Biochemist: How does a nanobody grip a surface where charged side chains, which water already solvates well, lie among hydrophobic patches and exposed backbone?

Structural biologist: That is the problem posed by this flavodoxin-like domain-containing protein from Verrucomicrobiota. Nothing here is measured: all structures and effects on binding are computed.

Biochemist: Here are the sequences, each numbered sequentially rather than by an antibody scheme.

Target: MQKSQIFFATQTGNSQEVAEKLQEELEASGIEVGCVDMFDSDPDKISELSHLYYVVSTWGEGEPPDDSVGYFEKLKEYPDGHYAGKKFAICGLGDSGYDIFNGFGKDLESELVRLGGVGIFERVDCDIDFEELSDPWIEKIVEHEKALRAEA

Starting nanobody: QVQLQESGGGLVQAGGSLRLSCAASGRISSIYRMGWYRQAPGKERELVATINSDDLLTYADSVRGRFTIARDNAKNTVYLQMNSLNPEDTAVYYCNAVIKEDDTLLLTEYWGQGTQVTVSS

Co-folded model of the target and the binder:
């Protein structure tokens, strides 16, 4: 059975806004999916999830938001292939006026690939006008989730 | 349609080196990621190394520091330099290319037929 989860990591609330919009659009299509802060999530406890949707901002010198550091460090502790077969998509929020644009989203993708995750969509690297890229990303995920459930 | 051709495999003594090459050809819209996976007899296929179009690198922990991935965009080719080989590296090595389909954001994977690497003690 398809089990999906939306995770957000935010400093100023914008990633949460995008994640909640994804959840709302899925619910409008009859699809109930959780939406949780990475701070409140335990990577040990997602074994039954098949699809992981991340909306993450980048802070400091390309770093994850402070509250998401624990989640990400735990991912790095797992052996290669620990998440074999899990599907993922990443929407990164950044600011191209800074030296390192969307560094956390990029690092998260690399780590999920090491862990055996399968990226189903191109990672989007949003700038300050994040809806320009996040809206099409949301639309494609909703279409994907509807298609998967129609086949099940 | 995309075809991947691996080369450079073979037999090598422990401690030795090999360099694998994979060229992508056919109707290639946009390459998102290329890399290498391997499968030893009786085991599941596992990541070795990948490189994204923006140079994001991923290595399996088992090969980090010994293997280096690089690409030549002009030739749609990826290389894997394998140093300090040991018998546990014996496997069929498969080239992988992840292609971004036009305006859909969807990623599609393509695989080569594989090249054998055998590391003898």
């Amino acid at each position: 059975m398809q089990k999906s989860q939306i995770f957000f990591a935010t400093q100023t609330g914008n990633s949460q806004e995008v994640a909640e919009k994804l959840q709302e659009e899925l619910e409008a299509s009859g699809i109930e999916v959780g939406c949780v802060d990475m701070f409140d999530s335990d990577p040990d406890k997602i074994s039954e999830l098949s699809h992981l949707y991340y909306v993450v901002s980048t802070w400091g010198e390309g770093e994850p938001p402070d509250d998401s550091v624990g989640y990400f460090e735990k991912l790095k502790e797992y052996p290669d292939g620990h998440y074999a077969g899990k599907k993922f998509a990443i929407c990164g929020l950044g600011d191209s006026g800074y030296d390192i644009f969307n560094g956390f989203g990029k690092d998260l993708e690399s780590e999920l690939v090491r862990l055996g995750g399968v990226g189903i969509f191109e990672r989007v690297d949003c700038d300050i006008d994040f809806e320009e890229l996040s809206d099409p990303w949301i639309e494609k995920i909703v279409e994907h989730e509807k298609a998967l459930r129609a086949e099940a | 349609q995309v075809q991947l051709q691996e080369s450079g495999g073979g037999l090598v003594q422990a401690g030795g080196s090999l360099r694998l090459s994979c060229a992508a050809s056919g109707r290639i819209s946009s390459i998102y990621r290329m890399g290498w996976y391997r499968q030893a007899p009786g085991k599941e296929r596992e990541l070795v190394a990948t490189i994204n179009s923006d140079d994001l690198l991923t290595y399996a922990d088992s090969v980090r520091g010994r293997f280096t991935i690089a690409r030549d965009n002009a030739k749609n080719t990826v290389y894997l330099q394998m140093n300090s080989l040991n018998p546990e590296d014996t496997a069929v090595y498969y080239c992988n290319a992840v292609i971004k389909e036009d305006d859909t954001l969807l990623l599609t994977e393509y695989w080569g037929q594989g090249t054998q690497v055998t590391v003898s003690s």

The first design puts phenylalanine in place of both Leu105 and Leu107, in the nanobody's CDR3.

Structural biologist: It ranks far worse than the start, our working design, and cannot be placed reliably on the target. The leucines lie against the target's Phe121 and hydrogen-bond through their backbones to its Glu122 and Ile120, respectively. Two rigid rings may disturb that pairing.

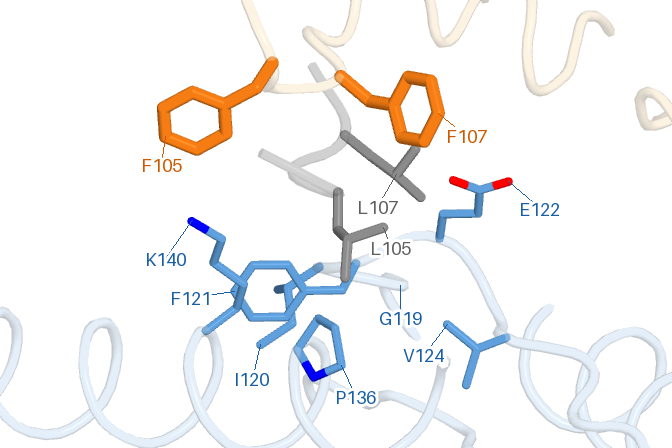
Phenylalanines at 105 and 107, overlaid on the earlier pose near Ile120, Phe121 and Glu122, with old side chains gray, new ones orange and target residues blue. The close-ups each come from a single predicted structure, whose polar contacts are dashed; some don't hold up in repeat predictions, and the text doesn't count them.

Biochemist: What about asparagine in place of both Thr58, in CDR2, and Leu105?

Structural biologist: That is predicted to be very harmful. Asn58 still hydrogen-bonds to the target's Ser110, and Asn105 keeps the backbone bond. But 58 gives up nonpolar contact with the target's Val113 and Arg114, and 105 with Phe121, Trp137 and Lys140. Hydrogen bonds alone seem insufficient.

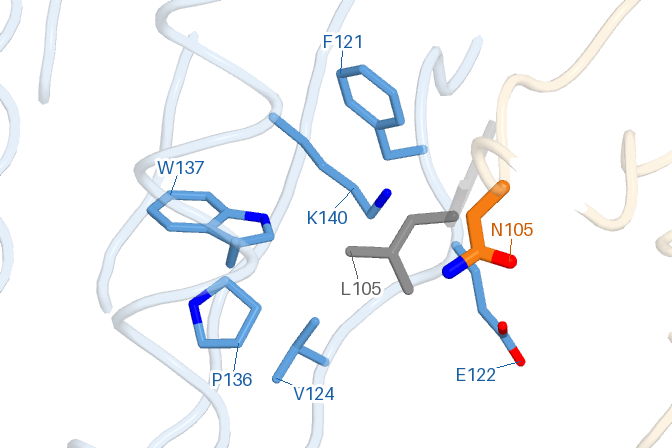
Asparagine in place of Leu105, near the target's Phe121, Trp137 and Lys140.

Biochemist: And isoleucine in place of Leu57, in CDR2, with valine in place of Leu105?

Structural biologist: The pair ranks far worse. Ile57 loses a backbone hydrogen bond to the target's Ser110, while the shorter Val105 retains only the target's Lys140 as a partner. Either loss could matter.

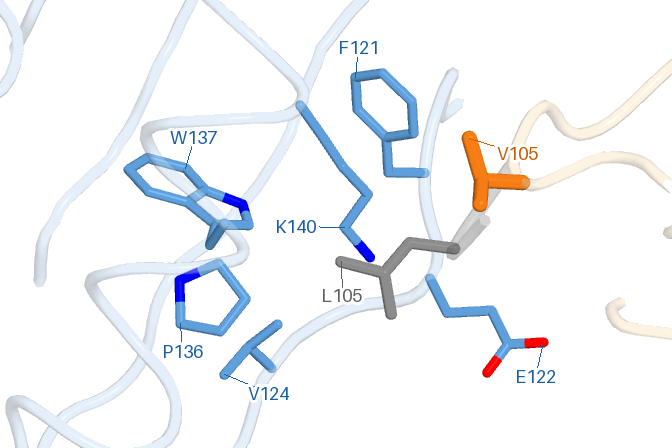
Valine in place of Leu105, with the target's Phe121, Glu122 and Lys140.

Biochemist: Suppose we take leucine in place of Tyr32, in CDR1, and phenylalanine in place of Leu106.

Structural biologist: The prediction is strongly harmful, with no trustworthy binding mode. Tyr32 hydrogen-bonds to the target's Glu109 and Arg123 backbone, which a leucine side chain cannot do. Leu106 rests on the target's Phe121, so its replacement may also contribute.

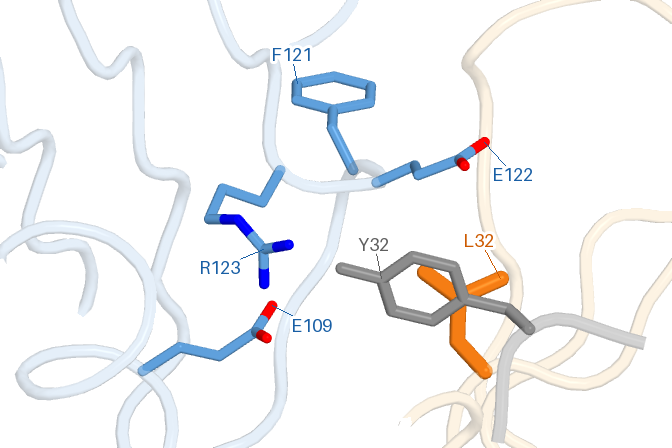
Leucine in place of Tyr32, beside the target's Glu109, Glu122 and Arg123.

Biochemist: Then serine in place of both Tyr32 and Leu57?

Structural biologist: This design ranks far worse, and its placement is uncertain. Serine offers a hydroxyl but probably lacks tyrosine's reach, and it has no ring to lay against the target's Glu109 and Glu122.

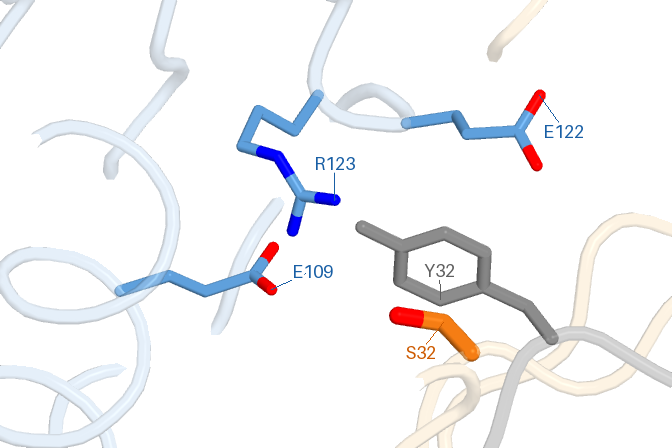
Serine in place of Tyr32, with the target's Glu109, Glu122 and Arg123.

Biochemist: How does lysine in place of Tyr32 fare, with isoleucine in place of Leu57?

Structural biologist: It too ranks far worse, without a dependable pose. A positive charge might suit the target's glutamates, but flexible lysine may replace a ring poorly. Every Tyr32 mutation has a companion, so the tyrosine's importance remains an inference.

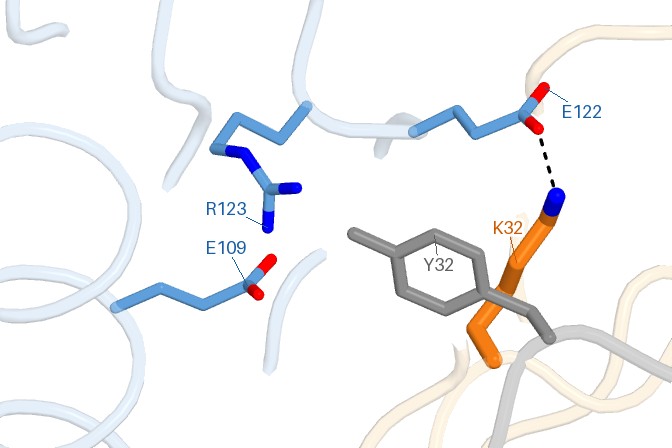
Lysine in place of Tyr32, near the target's Glu109 and Glu122.

Biochemist: Next is proline in place of Tyr59, in CDR2, and tyrosine in place of Leu107.

Structural biologist: Together they are predicted to be very harmful, and no clear complex emerges. Tyr59 only grazes the target's Arg114, but proline could distort the nanobody's own backbone. Tyr107 may also be too bulky for leucine's seat along target residues 120 to 122.

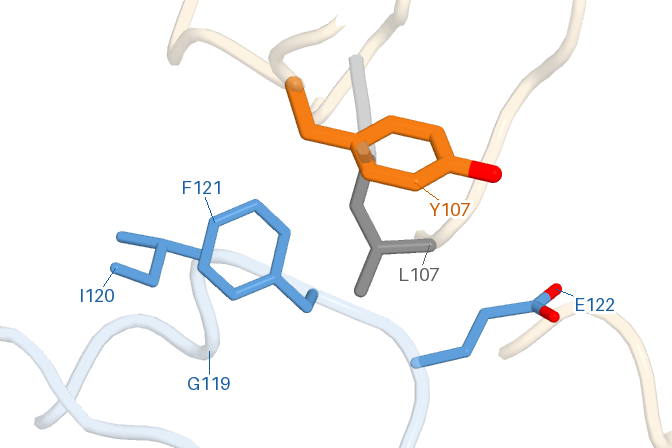
Tyrosine in place of Leu107, beside the target's Ile120, Phe121 and Glu122.

Biochemist: What of glutamine in place of Thr50, in CDR2, and asparagine in place of Asp103, in CDR3?

Structural biologist: They rank far worse, leaving the pose unresolved. The original residues merely brush the target's Val113 and Lys140, respectively, so the contacts don't explain it.

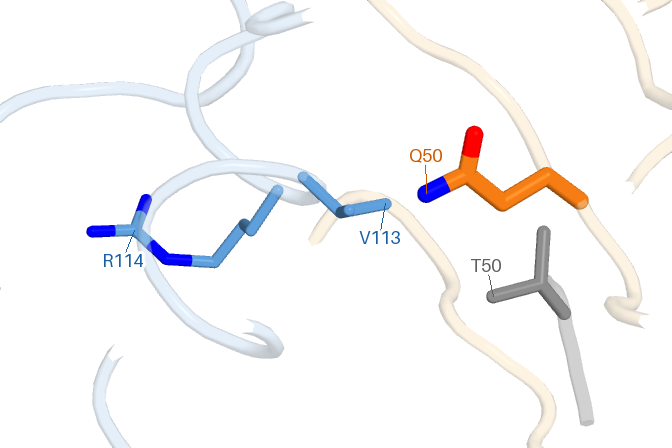
Glutamine in place of Thr50, near the target's Val113 and Arg114.

Biochemist: Within CDR2, what about serine in place of Asn52 and valine in place of Thr58?

Structural biologist: That ranks better and becomes the working design. Hydrogen bonds to the target's Glu109 and Ser110 disappear: Ser52 has no lasting partner, and Val58 leans on Ser110 and Arg114. The nanobody's Arg33 loses its salt bridge to Glu109, while Leu105 gains contact with the target's Glu122. Exposed polar bonds compete with water and may be worth little here, though neither mutation can be credited alone.

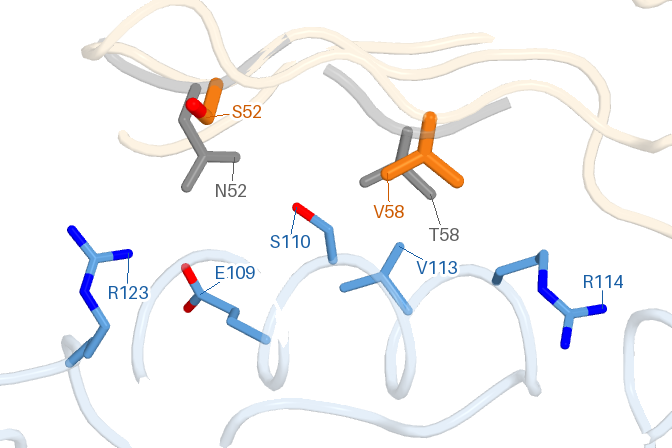
Valine in place of Thr58 and serine in place of Asn52, with the target's Glu109, Ser110 and Arg114.

Biochemist: From there, take asparagine in place of Ser52 and leucine in place of Thr104, in CDR3.

Structural biologist: The result ranks far worse. Asn52 only skims the target's Glu109, without its former hydrogen bond. Leu104 loses threonine's faint contact with the target's Phe121 and Lys140, and Leu105 slips off Glu122. These small changes hardly explain so large a drop.

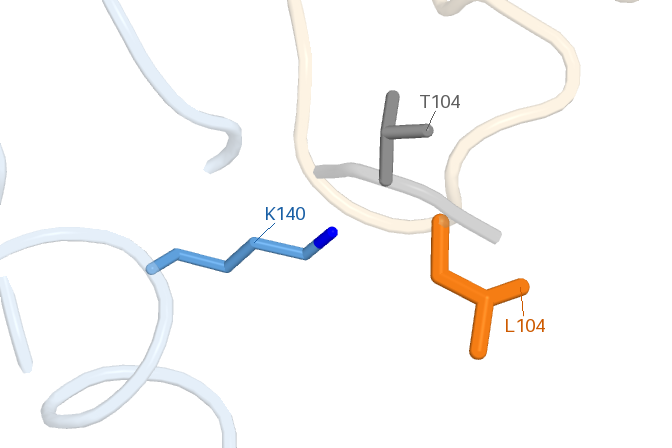
Leucine in place of Thr104, near the target's Lys140.

Biochemist: And aspartate in place of Tyr59, with valine in place of Leu105?

Structural biologist: This is predicted to be harmful. Asp59 has no stable target contact. Val105 keeps the backbone bond this time but no longer reaches the target's Val124, again suggesting that valine is too short.

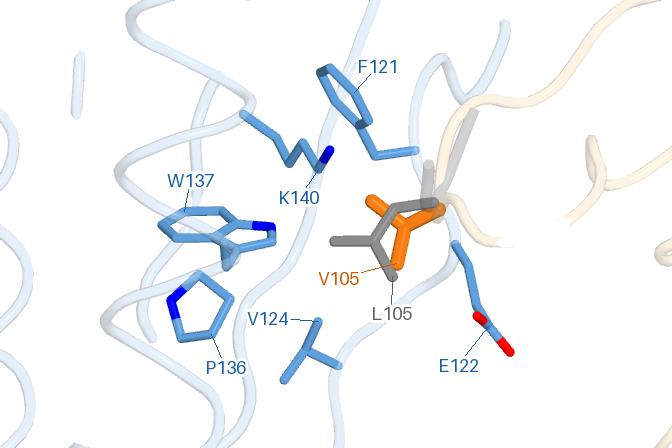
Valine in place of Leu105, with the target's Phe121, Glu122 and Val124.

Biochemist: In CDR3, how about arginine in place of Lys100 and tryptophan in place of Leu105?

Structural biologist: The combination is predicted to be harmless, ranking about level, so the working design stands. Arginine preserves lysine's salt bridge to the target's Glu122. Tryptophan keeps the backbone bond and trades the target's Phe121 for Pro136 and Trp137 on a helix. Both may be neutral, or their effects may cancel.

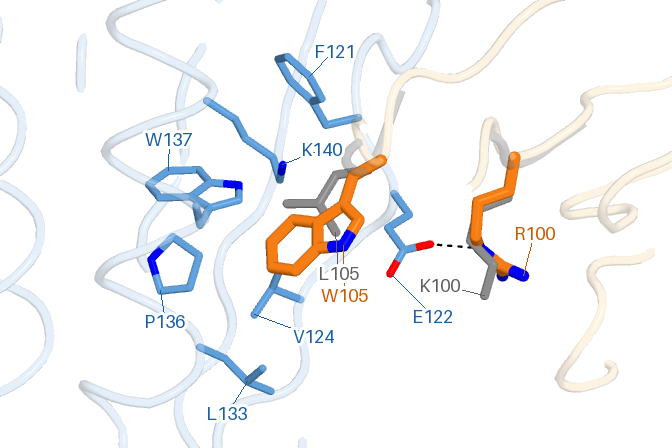
Tryptophan at 105 and arginine at 100, with the target's Glu122, Pro136 and Trp137.

Biochemist: What happens with alanine in place of Thr50 and phenylalanine in place of Lys100?

Structural biologist: The design ranks far worse. Ala50 loses a marginal contact with the target's Val113. Phe100 still touches the target's Glu122 but cannot form a salt bridge, and Leu105 loses both its backbone bond and its contact with Phe121. The positive charge may help hold CDR3 in register.

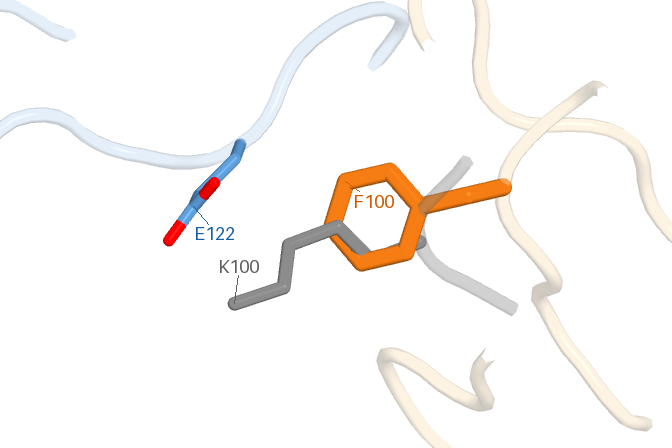
Phenylalanine in place of Lys100, beside the target's Glu122.

Biochemist: Now consider asparagine in place of Val58 and phenylalanine in place of Leu105.

Structural biologist: Those are predicted to be harmful. Asn58 exchanges nonpolar contact with the target's Ser110 and Arg114 for a hydrogen bond to the Ser110 backbone. Phe105 keeps its backbone bond but no longer lies against the target's Glu122 and Val124, so an aromatic ring alone seems no guarantee of fit.

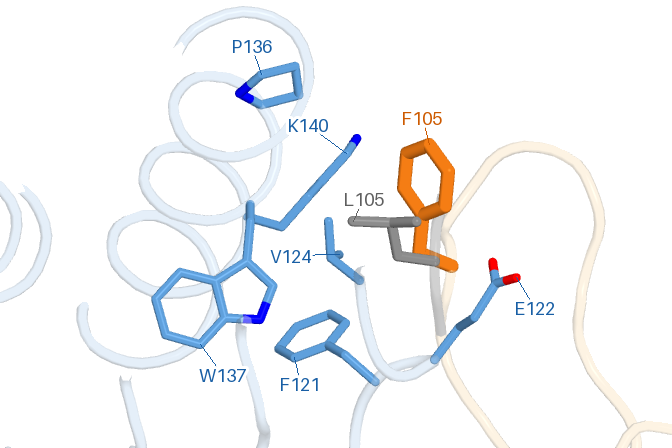
Phenylalanine in place of Leu105, with the target's Phe121, Glu122 and Val124.

Biochemist: And valine in place of Ile28, in CDR1, with tryptophan in place of Leu105?

Structural biologist: It ranks better, and both carry into the working design. Position 28 has no persistent target contact either way. Trp105 again spans the target's Val124, Pro136, Trp137 and Lys140, while the nanobody's Asp103 gains a backbone hydrogen bond to Lys140. The broad indole plausibly suits this patch, but its earlier pairing brought no gain, so Val28 may contribute indirectly.

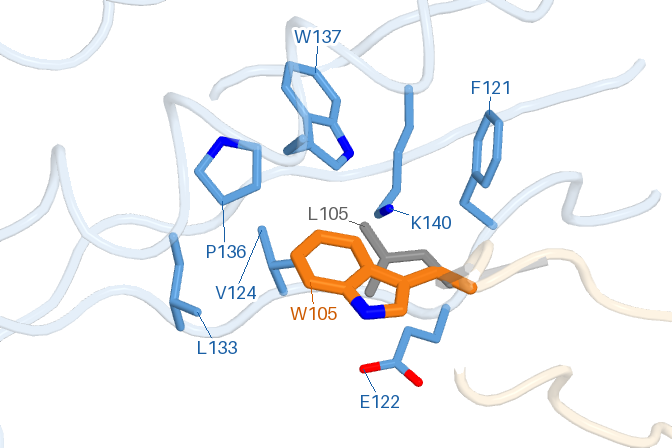
Tryptophan in place of Leu105, among the target's Val124, Pro136, Trp137 and Lys140.

Biochemist: What about glutamate in place of Arg33, in CDR1, and methionine in place of Leu107?

Structural biologist: That is predicted to be very harmful, with no credible placement. In the working design Arg33 again forms a salt bridge with the target's Glu109, so reversing its charge probably brings repulsion. Flexible methionine may also fit less snugly along target residues 119 to 122.

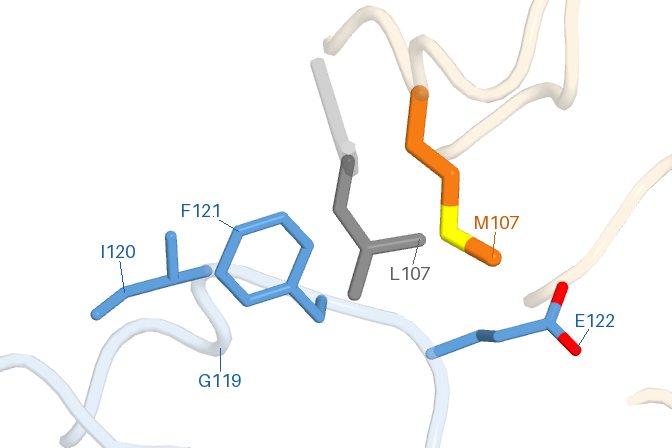
Methionine in place of Leu107, overlaid on the earlier pose beside the target's Gly119 to Glu122.

Biochemist: Then asparagine in place of Arg33, with leucine in place of Thr104?

Structural biologist: This ranks better and becomes the working design. The pose shifts. Asn33 gives up the salt bridge and only brushes the target's Val113; Tyr32 and Asp54 lose their bonds to the target's Arg123. In exchange, the nanobody's Leu56 settles against the target's Ser110, Val113 and Arg114, and Leu104 against Lys140. Nonpolar contact seems to compensate, although Leu104 found no partner earlier, so its value probably depends on context.

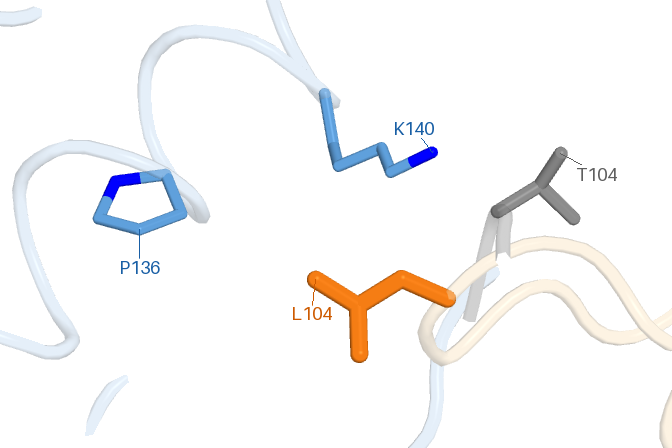
Leucine in place of Thr104, with the target's Pro136 and Lys140.

Biochemist: How about phenylalanine in place of Leu104 and glutamine in place of Leu107?

Structural biologist: They rank worse, so neither is kept. Phe104 adds contact with the target's Pro136, and Gln107 adds hydrogen bonds to the Gly119 and Glu122 backbone, but Trp105 loses the target's Lys140. Stripping water from an amide may cost more than those bonds repay, or the new ring may crowd the tryptophan.

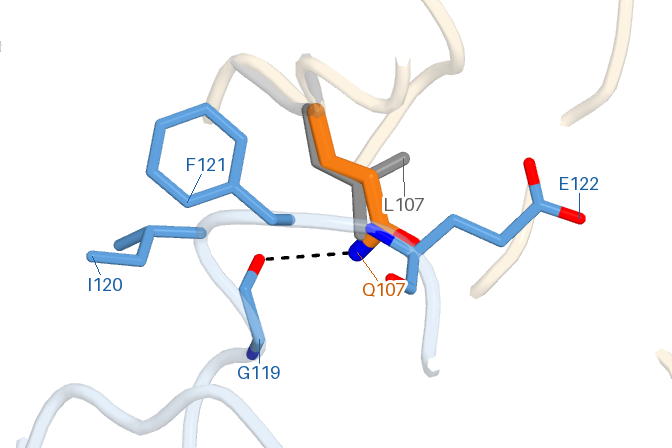
Glutamine in place of Leu107, along the target's Gly119, Ile120, Phe121 and Glu122.

Biochemist: Which design comes out best overall?

Structural biologist: The one carrying Val28, Asn33, Ser52, Val58, Leu104 and Trp105. It ranks far better than the start, with a confidently predicted interface.

Its sequence: QVQLQESGGGLVQAGGSLRLSCAASGRVSSIYNMGWYRQAPGKERELVATISSDDLLVYADSVRGRFTIARDNAKNTVYLQMNSLNPEDTAVYYCNAVIKEDDLWLLTEYWGQGTQVTVSS

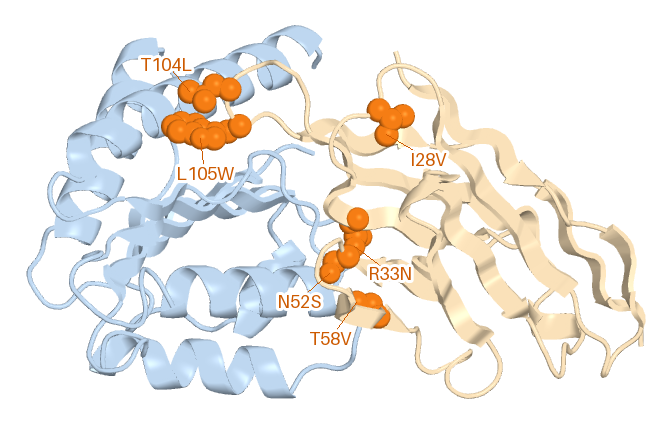
The final complex, with the target pale blue, the nanobody pale orange and side chains that differ from the start as orange spheres.

Biochemist: So what does this target want from a binder?

Structural biologist: The predictions favor a CDR3 whose backbone pairs with the target's Ile120 and Glu122, with hydrophobic side chains around those bonds. That means leucines at 106 and 107 against Phe121, leucine at 104 against Lys140, and tryptophan at 105 covering Phe121, Val124, Leu133, Pro136 and Trp137. Position 100 seems to prefer lysine or arginine beside Glu122, though the final pose shows contact without a salt bridge.

In CDR2, they favor nonpolar Leu56 and Val58 against the helix bearing the target's Arg114. At the rim, the nanobody's Arg64 and Glu109 form salt bridges with the target's Asp80 and Lys87, respectively.

They disfavor small or polar residues at 105, asparagine at 58, an acid at 33, proline at 59, and replacing Tyr32, Thr50 or Leu107. Because the mutations come in pairs, each of these warnings is an inference.